# Nanobody substitutions against a Lactobacillus PRD domain-containing protein

The target is a PRD domain-containing protein from Lactobacillus.

Target sequence, possibly a single domain: MQITNLISGIISIIQFQYKLTLDTNSFNYSRFITHLRILLVRLLRNHPNPNQKLDPSLLSFMKIKYNKAYDTAERIATYLHSKMGWTLDSDDKFYLVLHIFRVTSRQEK

Starting nanobody, numbered sequentially rather than by an antibody scheme: DVQLVESGGGLVQPGGSLRLSCAASESIADALIMAWYRQGPGEQRELVAVIIFDVDTYYADSVKGRFTISRDNAKNMVYLLMSNLRPEDTAVYYCNRFRGGPWGQGTQVTVSS

Structure prediction before any mutation:
């Protein structure tokens, strides 16, 4: 259950950073879990990311626009590196930022 | 798999305007990001504009202030309003969900005097 344990760790990081409990019954939570499984399975199998590298300007925009989600994604990247030796590329971080933002935006309070 | 059909291209003089449309075969309401790309002759496809969560927009430096991306989830449409067109904007324009997927045939924009 390695993927399940990694997902649990990721969820814990988000809940700690946002000081909230994610609603596991929400559509955004379900979408987030699906995205995480796809990402983690690809990383586990050492499959290349099929997407183009992000424009550095777009990544900088994301850092400013979605600052808290970006900081949380960096902590998740550090966690995955610590546990598995994986390095997220900028494209994977970009999608992770958006999913974190979406899943937390309707849960803040 | 969703099908995306681009339209609205054509021949236009420098300084002119065009509105590109992208019709999706299925709902795109749950897509985090929609984007417009373009590919000039002998060039790689490049990102032009991005719309995130239906509200936040990002543009390539070469088109900032001239192009506007928007989407209408009720109509399952994405738009690119292009103004003050230049010869350098000549390309085939594609819409897509950000991070790939099947590409449509695109719509040709030609800016020539």
């Amino acid at each position: 259950m390695q993927i399940t344990n990694l997902i649990s760790g990721i969820i814990s990081i988000i809940q700690f950073q946002y000081k909230l409990t994610l609603d596991t019954n929400s559509f955004n939570y379900s979408r987030f879990i699906t995205h995480l499984r796809i990402l983690l399975v690809r990383l586990l199998r050492n499959h290349p990311n099929p997407n183009q590298k992000l424009d550095p300007s777009l990544l900088s925009f994301m850092k400013i626009k979605y600052n808290k989600a970006y900081d949380t994604a960096e902590r998740i990247a550090t966690y995955l590196h610590s546990k598995m030796g994986w390095t997220l590329d900028s494209d994977d971080k970009f999608y992770l930022v958006l999913h974190i933002f979406r899943v937390t935006s309707r849960q803040e309070k | 798999d969703v099908q995306l059909v681009e339209s609205g291209g054509g021949l236009v003089q420098p300084g002119g305007s065009l509105r590109l449309s992208c019709a999706a075969s299925e709902s795109i309401a749950d897509a985090l990001i929609m984007a417009w790309y373009r590919q000039g002759p002998g060039e790689q496809r490049e990102l032009v504009a991005v719309i995130i969560f239906d509200v936040d927009t990002y543009y390539a430096d070469s088109v900032k202030g001239r192009f506007t991306i928007s989407r209408d989830n009720a109509k399952n449409m994405v738009y690119l309003l292009m103004s003050n067109l230049r010869p350098e904007d000549t390309a085939v324009y594609y819409c897509n969900r950000f991070r790939g997927g099947p590409w449509g045939q695109g719509t040709q924009v030609t800016v020539s005097s």

Every structure here, and every verdict on whether a substitution strengthens, weakens or maintains binding, is computed rather than measured.

## Round 1: Phe53Arg, Tyr58Gln, Arg99Phe

Binder Phe53 rests against target Tyr66, Leu98, Phe101 and Arg102, binder Tyr58 against target Ser57, Leu58 and Phe61, and binder Arg99 forms salt bridges with target Asp91 and Asp92. What happens with arginine, glutamine and phenylalanine, respectively?

Result: The variant greatly underperforms in silico, so the starting design remains the reference, the best design so far. No reliable pose emerges. Losing two aromatic CDR2 residues is a plausible cause.

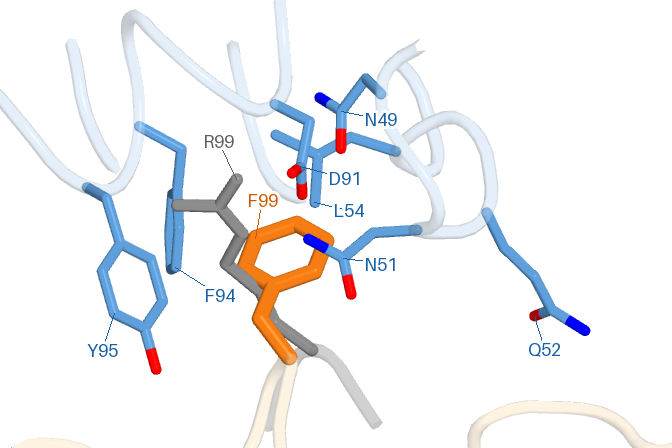
Arg99Phe overlaid on the earlier pose, with the old side chain gray, the new one orange, and target residues including Asn51, Asp91 and Tyr95 blue. Only one of the repeated predictions is pictured each time, with dashes for its possible hydrogen bonds; only those that persist from model to model count as bonds in the text.

## Round 2: Ala31Val, Leu32Ile, Ile33Ala

In CDR1, Ala31 has no steady contact, Leu32 touches target Leu98, His99 and Arg102, and binder Ile33 touches target Phe94 and Leu98. Does reshaping these aliphatic side chains matter?

Result: By the model, binding is about as likely, and the reference stays. Ile32 keeps leucine's partners, Ala33 loses its contacts, and binder Tyr58 gains a hydrogen bond to target Ser57. Bulk at binder position 33 seems dispensable.

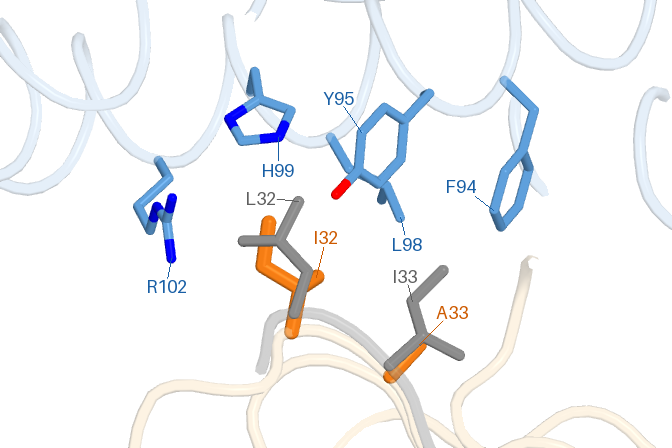
Leu32Ile and Ile33Ala beside target Phe94, Leu98, His99 and Arg102.

## Round 3: Tyr58Asp, Arg99Lys, Gly100Val

Binder Tyr58 lies on target Leu58 and Phe61 and hydrogen-bonds to Asp55. In CDR3, Arg99 pairs with target Asp91 and Asp92, while binder Gly100 grazes target Asn51. How do aspartate, lysine and valine fare?

Result: They underperform badly in silico and are dropped. The binder cannot be placed with confidence, perhaps because a carboxylate suits neither the target's hydrophobic patch nor its nearby Asp55.

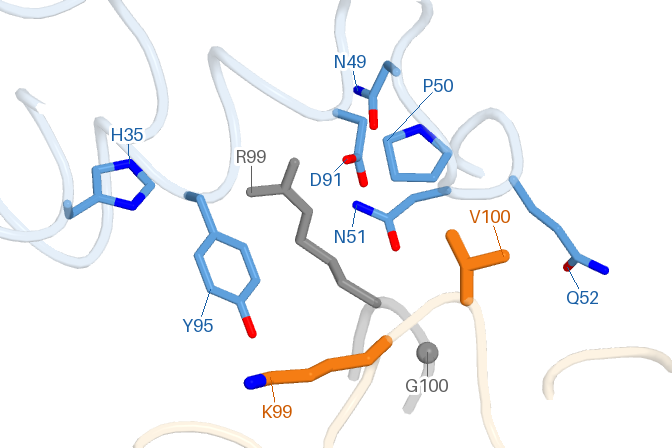
Arg99Lys and Gly100Val overlaid on the earlier pose, near target Asn51, Asp91 and Tyr95.

## Round 4: Asp30Glu, Leu32Phe, Tyr58Phe

Binder Asp30 contacts target Arg31 and Arg102; binder Leu32 meets target Leu98, His99 and Arg102; binder Tyr58 hydrogen-bonds to target Asp55 and the Leu58 backbone. What follows from a longer acid, a new ring and a removed hydroxyl?

Result: This combination outperforms in silico and becomes the reference. Glu30 reaches target Phe27 and makes a backbone hydrogen bond with Arg31. Binder Phe32 adds target Arg31 to its partners, and Phe58 keeps tyrosine's packing without the hydrogen bonds. Broader CDR1 packing may help, although no substitution is isolated.

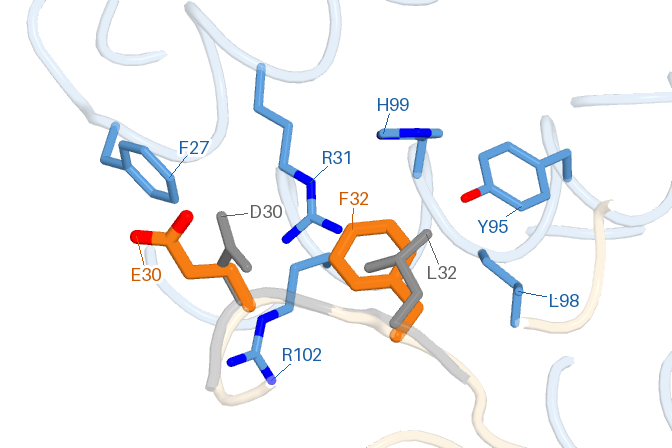
Leu32Phe and Asp30Glu with target Phe27, Arg31, Leu98, His99 and Arg102.

## Round 5: Asp56Glu, Thr57Phe, Phe58Asp

Binder Asp56 forms a salt bridge with target Lys65 and a hydrogen bond with Tyr66. Binder Thr57 skims target Phe61, which binder Phe58 packs against. What if the acid lengthens, threonine becomes aromatic and phenylalanine becomes acidic?

Result: Binding is far less likely, by the model, and the reference stands. The pose is uncertain; as in round 3, replacing the ring at binder position 58 with a charge is suspect.

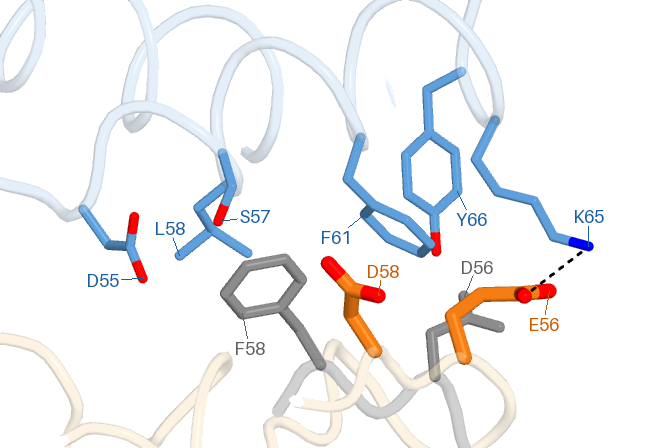
Phe58Asp and Asp56Glu near target Leu58, Phe61, Lys65 and Tyr66.

## Round 6: Ile52Val, Asp56Leu, Phe98Arg

Binder Ile52 touches target Tyr66, binder Asp56 engages target Lys65 and Tyr66, and binder Phe98 nestles among target Leu54, Leu58 and Phe94. What do valine, leucine and arginine do here?

Result: The trio underperforms heavily in silico, has no dependable pose and is discarded. Likely costs are the lost salt bridge and a charge among hydrophobic residues.

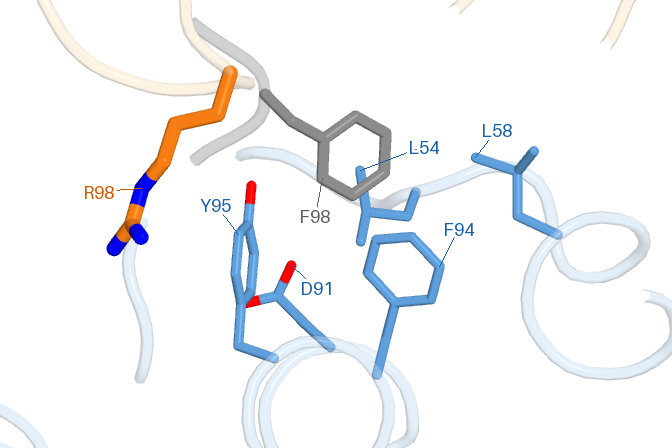
Phe98Arg among target Leu54, Leu58 and Phe94.

## Round 7: Ile33Val

Binder Ile33 leans on target Phe94 and Leu98. What does trimming one carbon do?

Result: The model rates the variant more likely to bind, and Val33 joins the reference. It keeps only the contact with target Phe94. A smaller branched residue may fit more easily, but the contacts do not explain the gain.

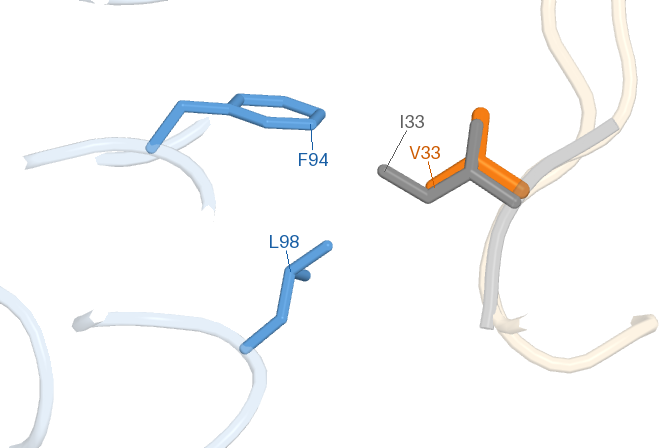
Ile33Val beside target Phe94 and Leu98.

## Round 8: Asp56Gly, Phe58Trp

Binder Asp56 bonds with target Lys65 and Tyr66, and binder Phe58 covers target Ser57, Leu58 and Phe61. What comes of removing one side chain and enlarging the other?

Result: In silico the pair underperforms by a wide margin and is not kept. Gly56 loses both polar bonds, and Trp58 no longer packs against target Ser57. Either loss could contribute.

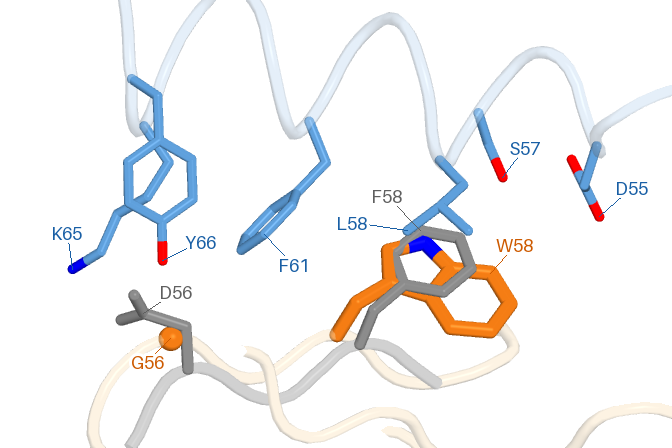
Phe58Trp and Asp56Gly with target Ser57, Leu58, Phe61, Lys65 and Tyr66.

## Round 9: Val55Thr

Val55, in CDR2, has no lasting target contact. How does the similarly shaped but polar threonine compare?

Result: It roughly matches the reference in silico and is not adopted. Thr55 also lacks a steady partner, which probably explains the tie.

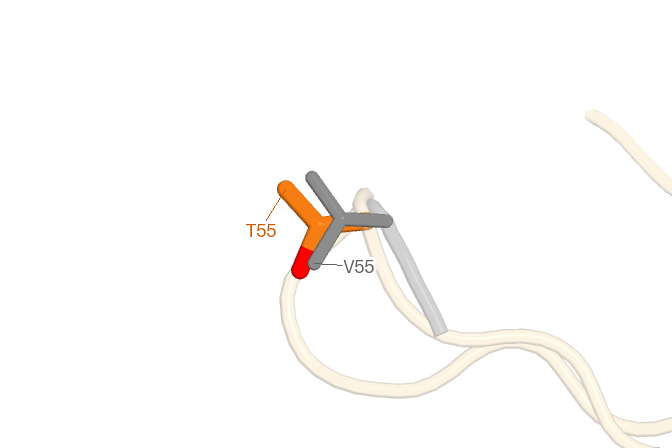
Val55Thr, with no target residue close enough to draw.

## Round 10: Thr57Pro

Binder Thr57 only brushes target Phe61. What is the effect of proline, which restricts the backbone?

Result: Predicted binding is essentially unchanged, as is the reference. Pro57 remains peripheral, while binder Ile52 gains contact with target Phe61. The backbone apparently accommodates proline.

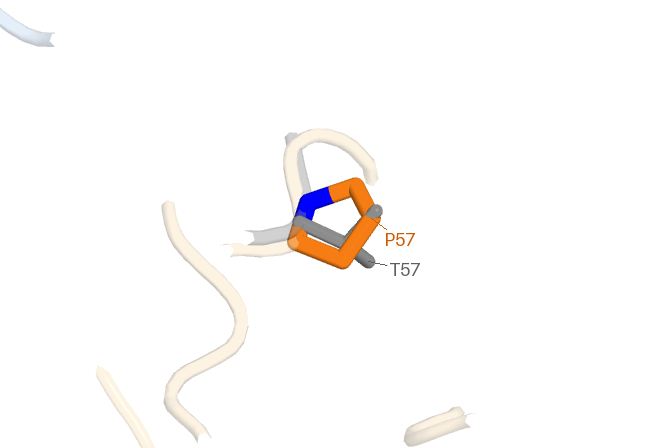
Thr57Pro, with no target residue within drawing range.

## Round 11: Glu30Lys, Phe53Trp

Binder Glu30 makes a backbone hydrogen bond with target Arg31, and binder Phe53 sits among target Tyr66, Leu98, Phe101 and Arg102. How do a reversed charge and a larger ring perform?

Result: The variant is much less likely to bind, by the model, and is set aside. Lys30 keeps the backbone bond, but Trp53 loses target Tyr66. Poor ring fit or repulsion from target Arg31 could be responsible.

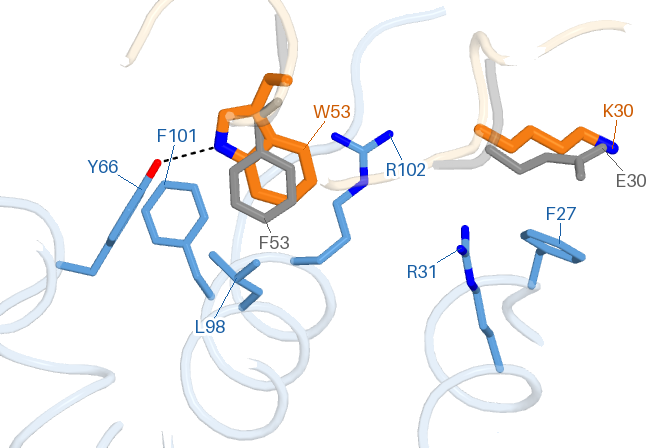
Phe53Trp and Glu30Lys with target Arg31, Tyr66, Leu98, Phe101 and Arg102.

## Round 12: Asp56Tyr

Binder Asp56 links target Lys65 and Tyr66. What happens when a neutral aromatic takes its place?

Result: Tyrosine underperforms sharply in silico, leaving no credible pose, so aspartate stays. This lone substitution suggests that the site needs aspartate's charge, its small size or both.

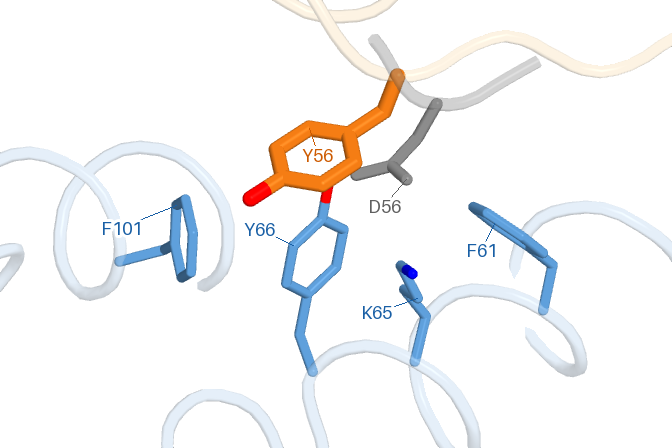
Asp56Tyr near target Phe61, Lys65, Tyr66 and Phe101.

## Round 13: Thr57Leu

Binder Thr57 lies at the fringe of target Phe61. Does a larger hydrophobic residue change anything?

Result: The two designs are about level in silico, and the reference holds. Leu57 makes only glancing contact too, so its extra surface probably goes unused.

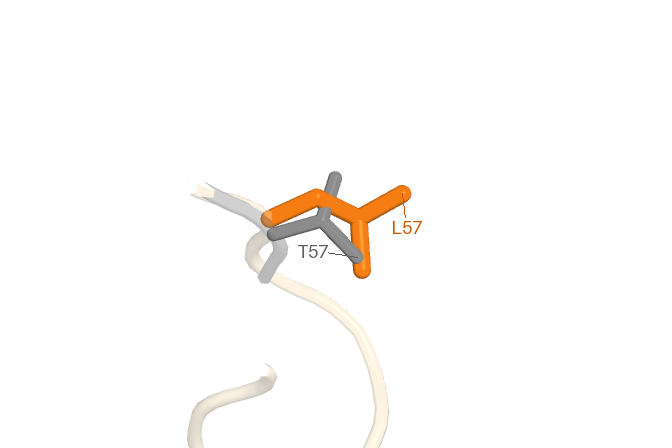
Thr57Leu, with no target residue near enough to show.

## Round 14: Phe32Met, Thr57Val, Arg99Thr

Binder Phe32 contacts target Arg31, Leu98, His99 and Arg102, and binder Thr57 grazes target Phe61. Binder Arg99 bridges to target Asp91 and Asp92 but lies near target Arg42. How do methionine, valine and threonine compare?

Result: By the model, binding is about equally likely, and the reference is retained. Met32 loses target Arg31, and binder Thr99 touches only target Tyr95. The salt bridges seem expendable, perhaps because removing arginine also relieves repulsion.

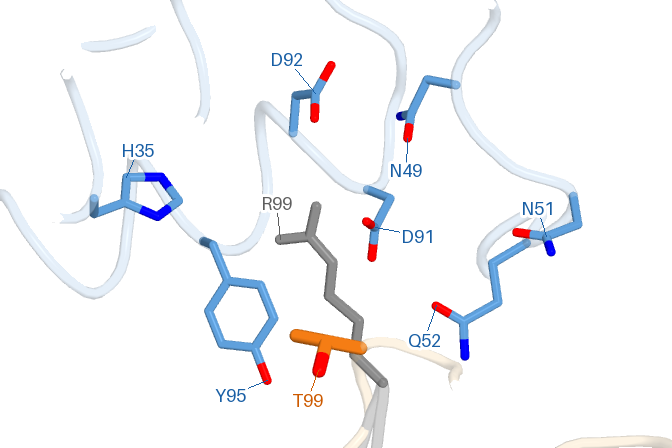
Arg99Thr with target Asn51, Asp91, Asp92 and Tyr95.

## Round 15: Phe58Leu

Binder Phe58 lies across target Ser57, Leu58 and Phe61. Can an aliphatic side chain do the same job?

Result: Leucine makes binding far less likely, by the model, and is rejected. No convincing pose is found. Hydrophobicity alone appears insufficient; this patch probably favors a broad, flat ring.

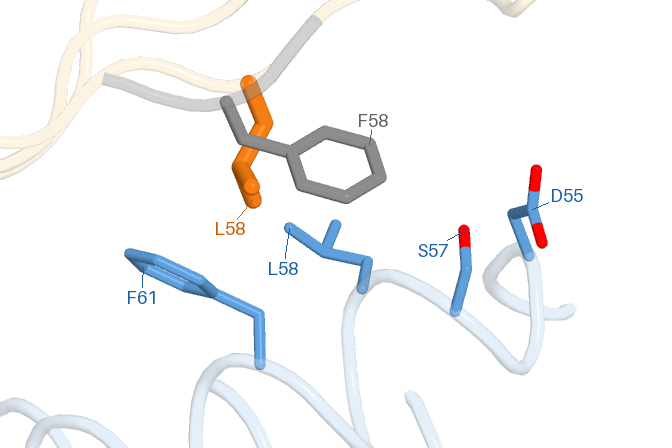
Phe58Leu beside target Asp55, Ser57, Leu58 and Phe61.

## Round 16: Glu30Asp, Phe32Gln, Phe53Trp

Binder Glu30 and Phe32 both meet target Arg31, while binder Phe32 and Phe53 share target Leu98 and Arg102. What do a shorter acid, an amide and a bulkier ring bring?

Result: The design strongly underperforms in silico and goes no further. Asp30 gains a salt bridge to target Arg31, and Gln32 a hydrogen bond to target His99. However, Gln32 loses both target arginines and Trp53 retains only target Arg102. Lost packing seemingly outweighs the new polar bonds.

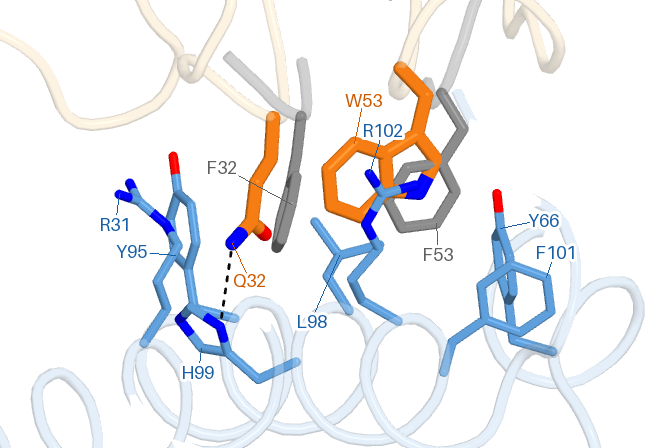
Phe32Gln and Phe53Trp with target Arg31, Tyr66, Leu98, His99 and Arg102.

## Round 17: Phe32Leu, Phe53His

Besides their shared partners, binder Phe32 touches target Arg31 and His99, and binder Phe53 touches target Tyr66 and Phe101. What if leucine returns alongside a smaller, polar ring?

Result: The model finds binding much less likely and settles on no pose, so the reference stays. Since Leu32 supported a pose in the starting design, His53 is the likelier cause.

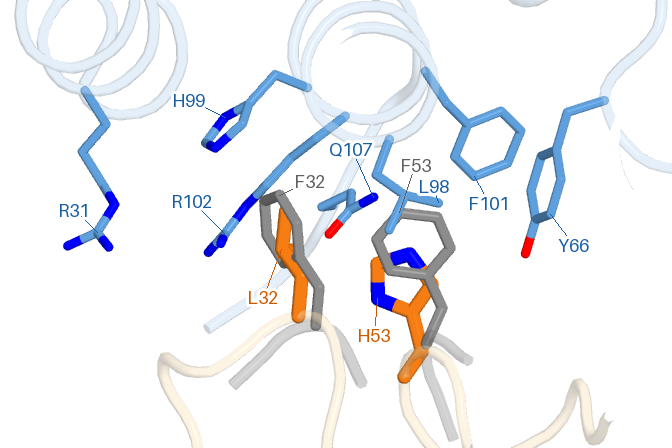
Phe32Leu and Phe53His near target Tyr66, Leu98, His99, Phe101 and Arg102.

## Round 18: Ala31Val, Val55Thr, Thr57Pro

Binder Ala31 now skims target Arg31, binder Val55 has no steady partner, and binder Thr57 brushes target Phe61. Each substitution has appeared in a tied variant; what do they do together?

Result: They outperform in silico, and all three enter the reference. Their own contacts remain marginal or absent, though binder Ile52 gains target Phe61 and binder Arg99 stops packing against target Asp91. The contacts offer no clear explanation; loop shape may be involved.

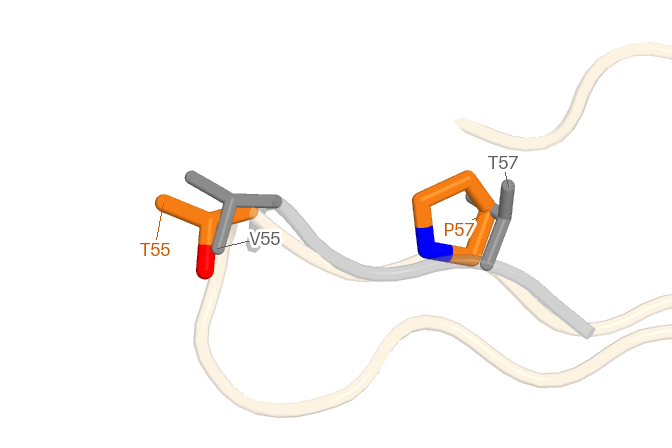
Thr57Pro and Val55Thr, with no target residue close enough to appear.

## Round 19: Ile52Val, Asp54Glu

Binder Ile52 now touches target Phe61, Tyr66 and Leu98, while binder Asp54 has no stable contact. What follows from shortening the first and lengthening the second?

Result: Binding becomes more likely, by the model, and both substitutions are kept. Val52 meets target Met62 and Tyr66, while binder Glu54 stays unengaged. Binder Val33 picks up target Leu98, and binder Asp56 shifts its packing from target Lys65 to Phe61. The interface may settle more snugly, but neither substitution can be credited alone.

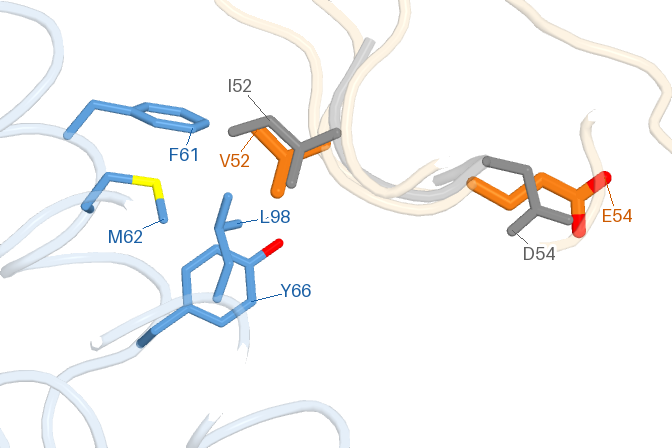
Ile52Val and Asp54Glu with target Phe61, Met62, Tyr66 and Leu98.

## The final design

The overall best, from round 19, far outperforms the starting nanobody in silico and has a confidently predicted interface. It carries Asp30Glu, Ala31Val, Leu32Phe, Ile33Val, Ile52Val, Asp54Glu, Val55Thr, Thr57Pro and Tyr58Phe.

Final sequence: DVQLVESGGGLVQPGGSLRLSCAASESIAEVFVMAWYRQGPGEQRELVAVIVFETDPFYADSVKGRFTISRDNAKNMVYLLMSNLRPEDTAVYYCNRFRGGPWGQGTQVTVSS

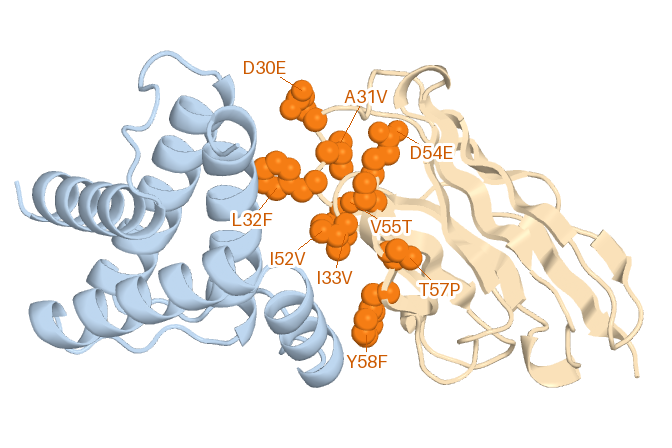
The final complex, with the target pale blue, the binder pale orange and side chains that differ from the start as orange spheres.

## What this target wants from a binder

The predictions favor phenylalanine at binder position 58, against target Ser57, Leu58 and Phe61, and aspartate at binder position 56, paired with target Lys65 and Tyr66. Single substitutions support both. Tyrosine is workable at 58, but every variant with a nonaromatic residue or tryptophan there underperforms, as does every variant lacking Asp56.

They also favor binder Phe53 among target Tyr66, Leu98, Phe101 and Arg102, and binder Phe98 against target Leu54, Leu58 and Phe94, although this evidence comes only from combined substitutions.

Elsewhere on the binder, the model prefers a hydrophobic residue at 32 and compact valine at 33. Valine at 52 and glutamate at 30 each belong to favored combinations. Positions 31, 55 and 57 tolerate change, and the salt bridges of Arg99 appear optional.

By these predictions, the changes to avoid are putting polar or charged residues in place of the interface phenylalanines, enlarging Phe53 or Phe58 to tryptophan, and giving up the short acid at 56.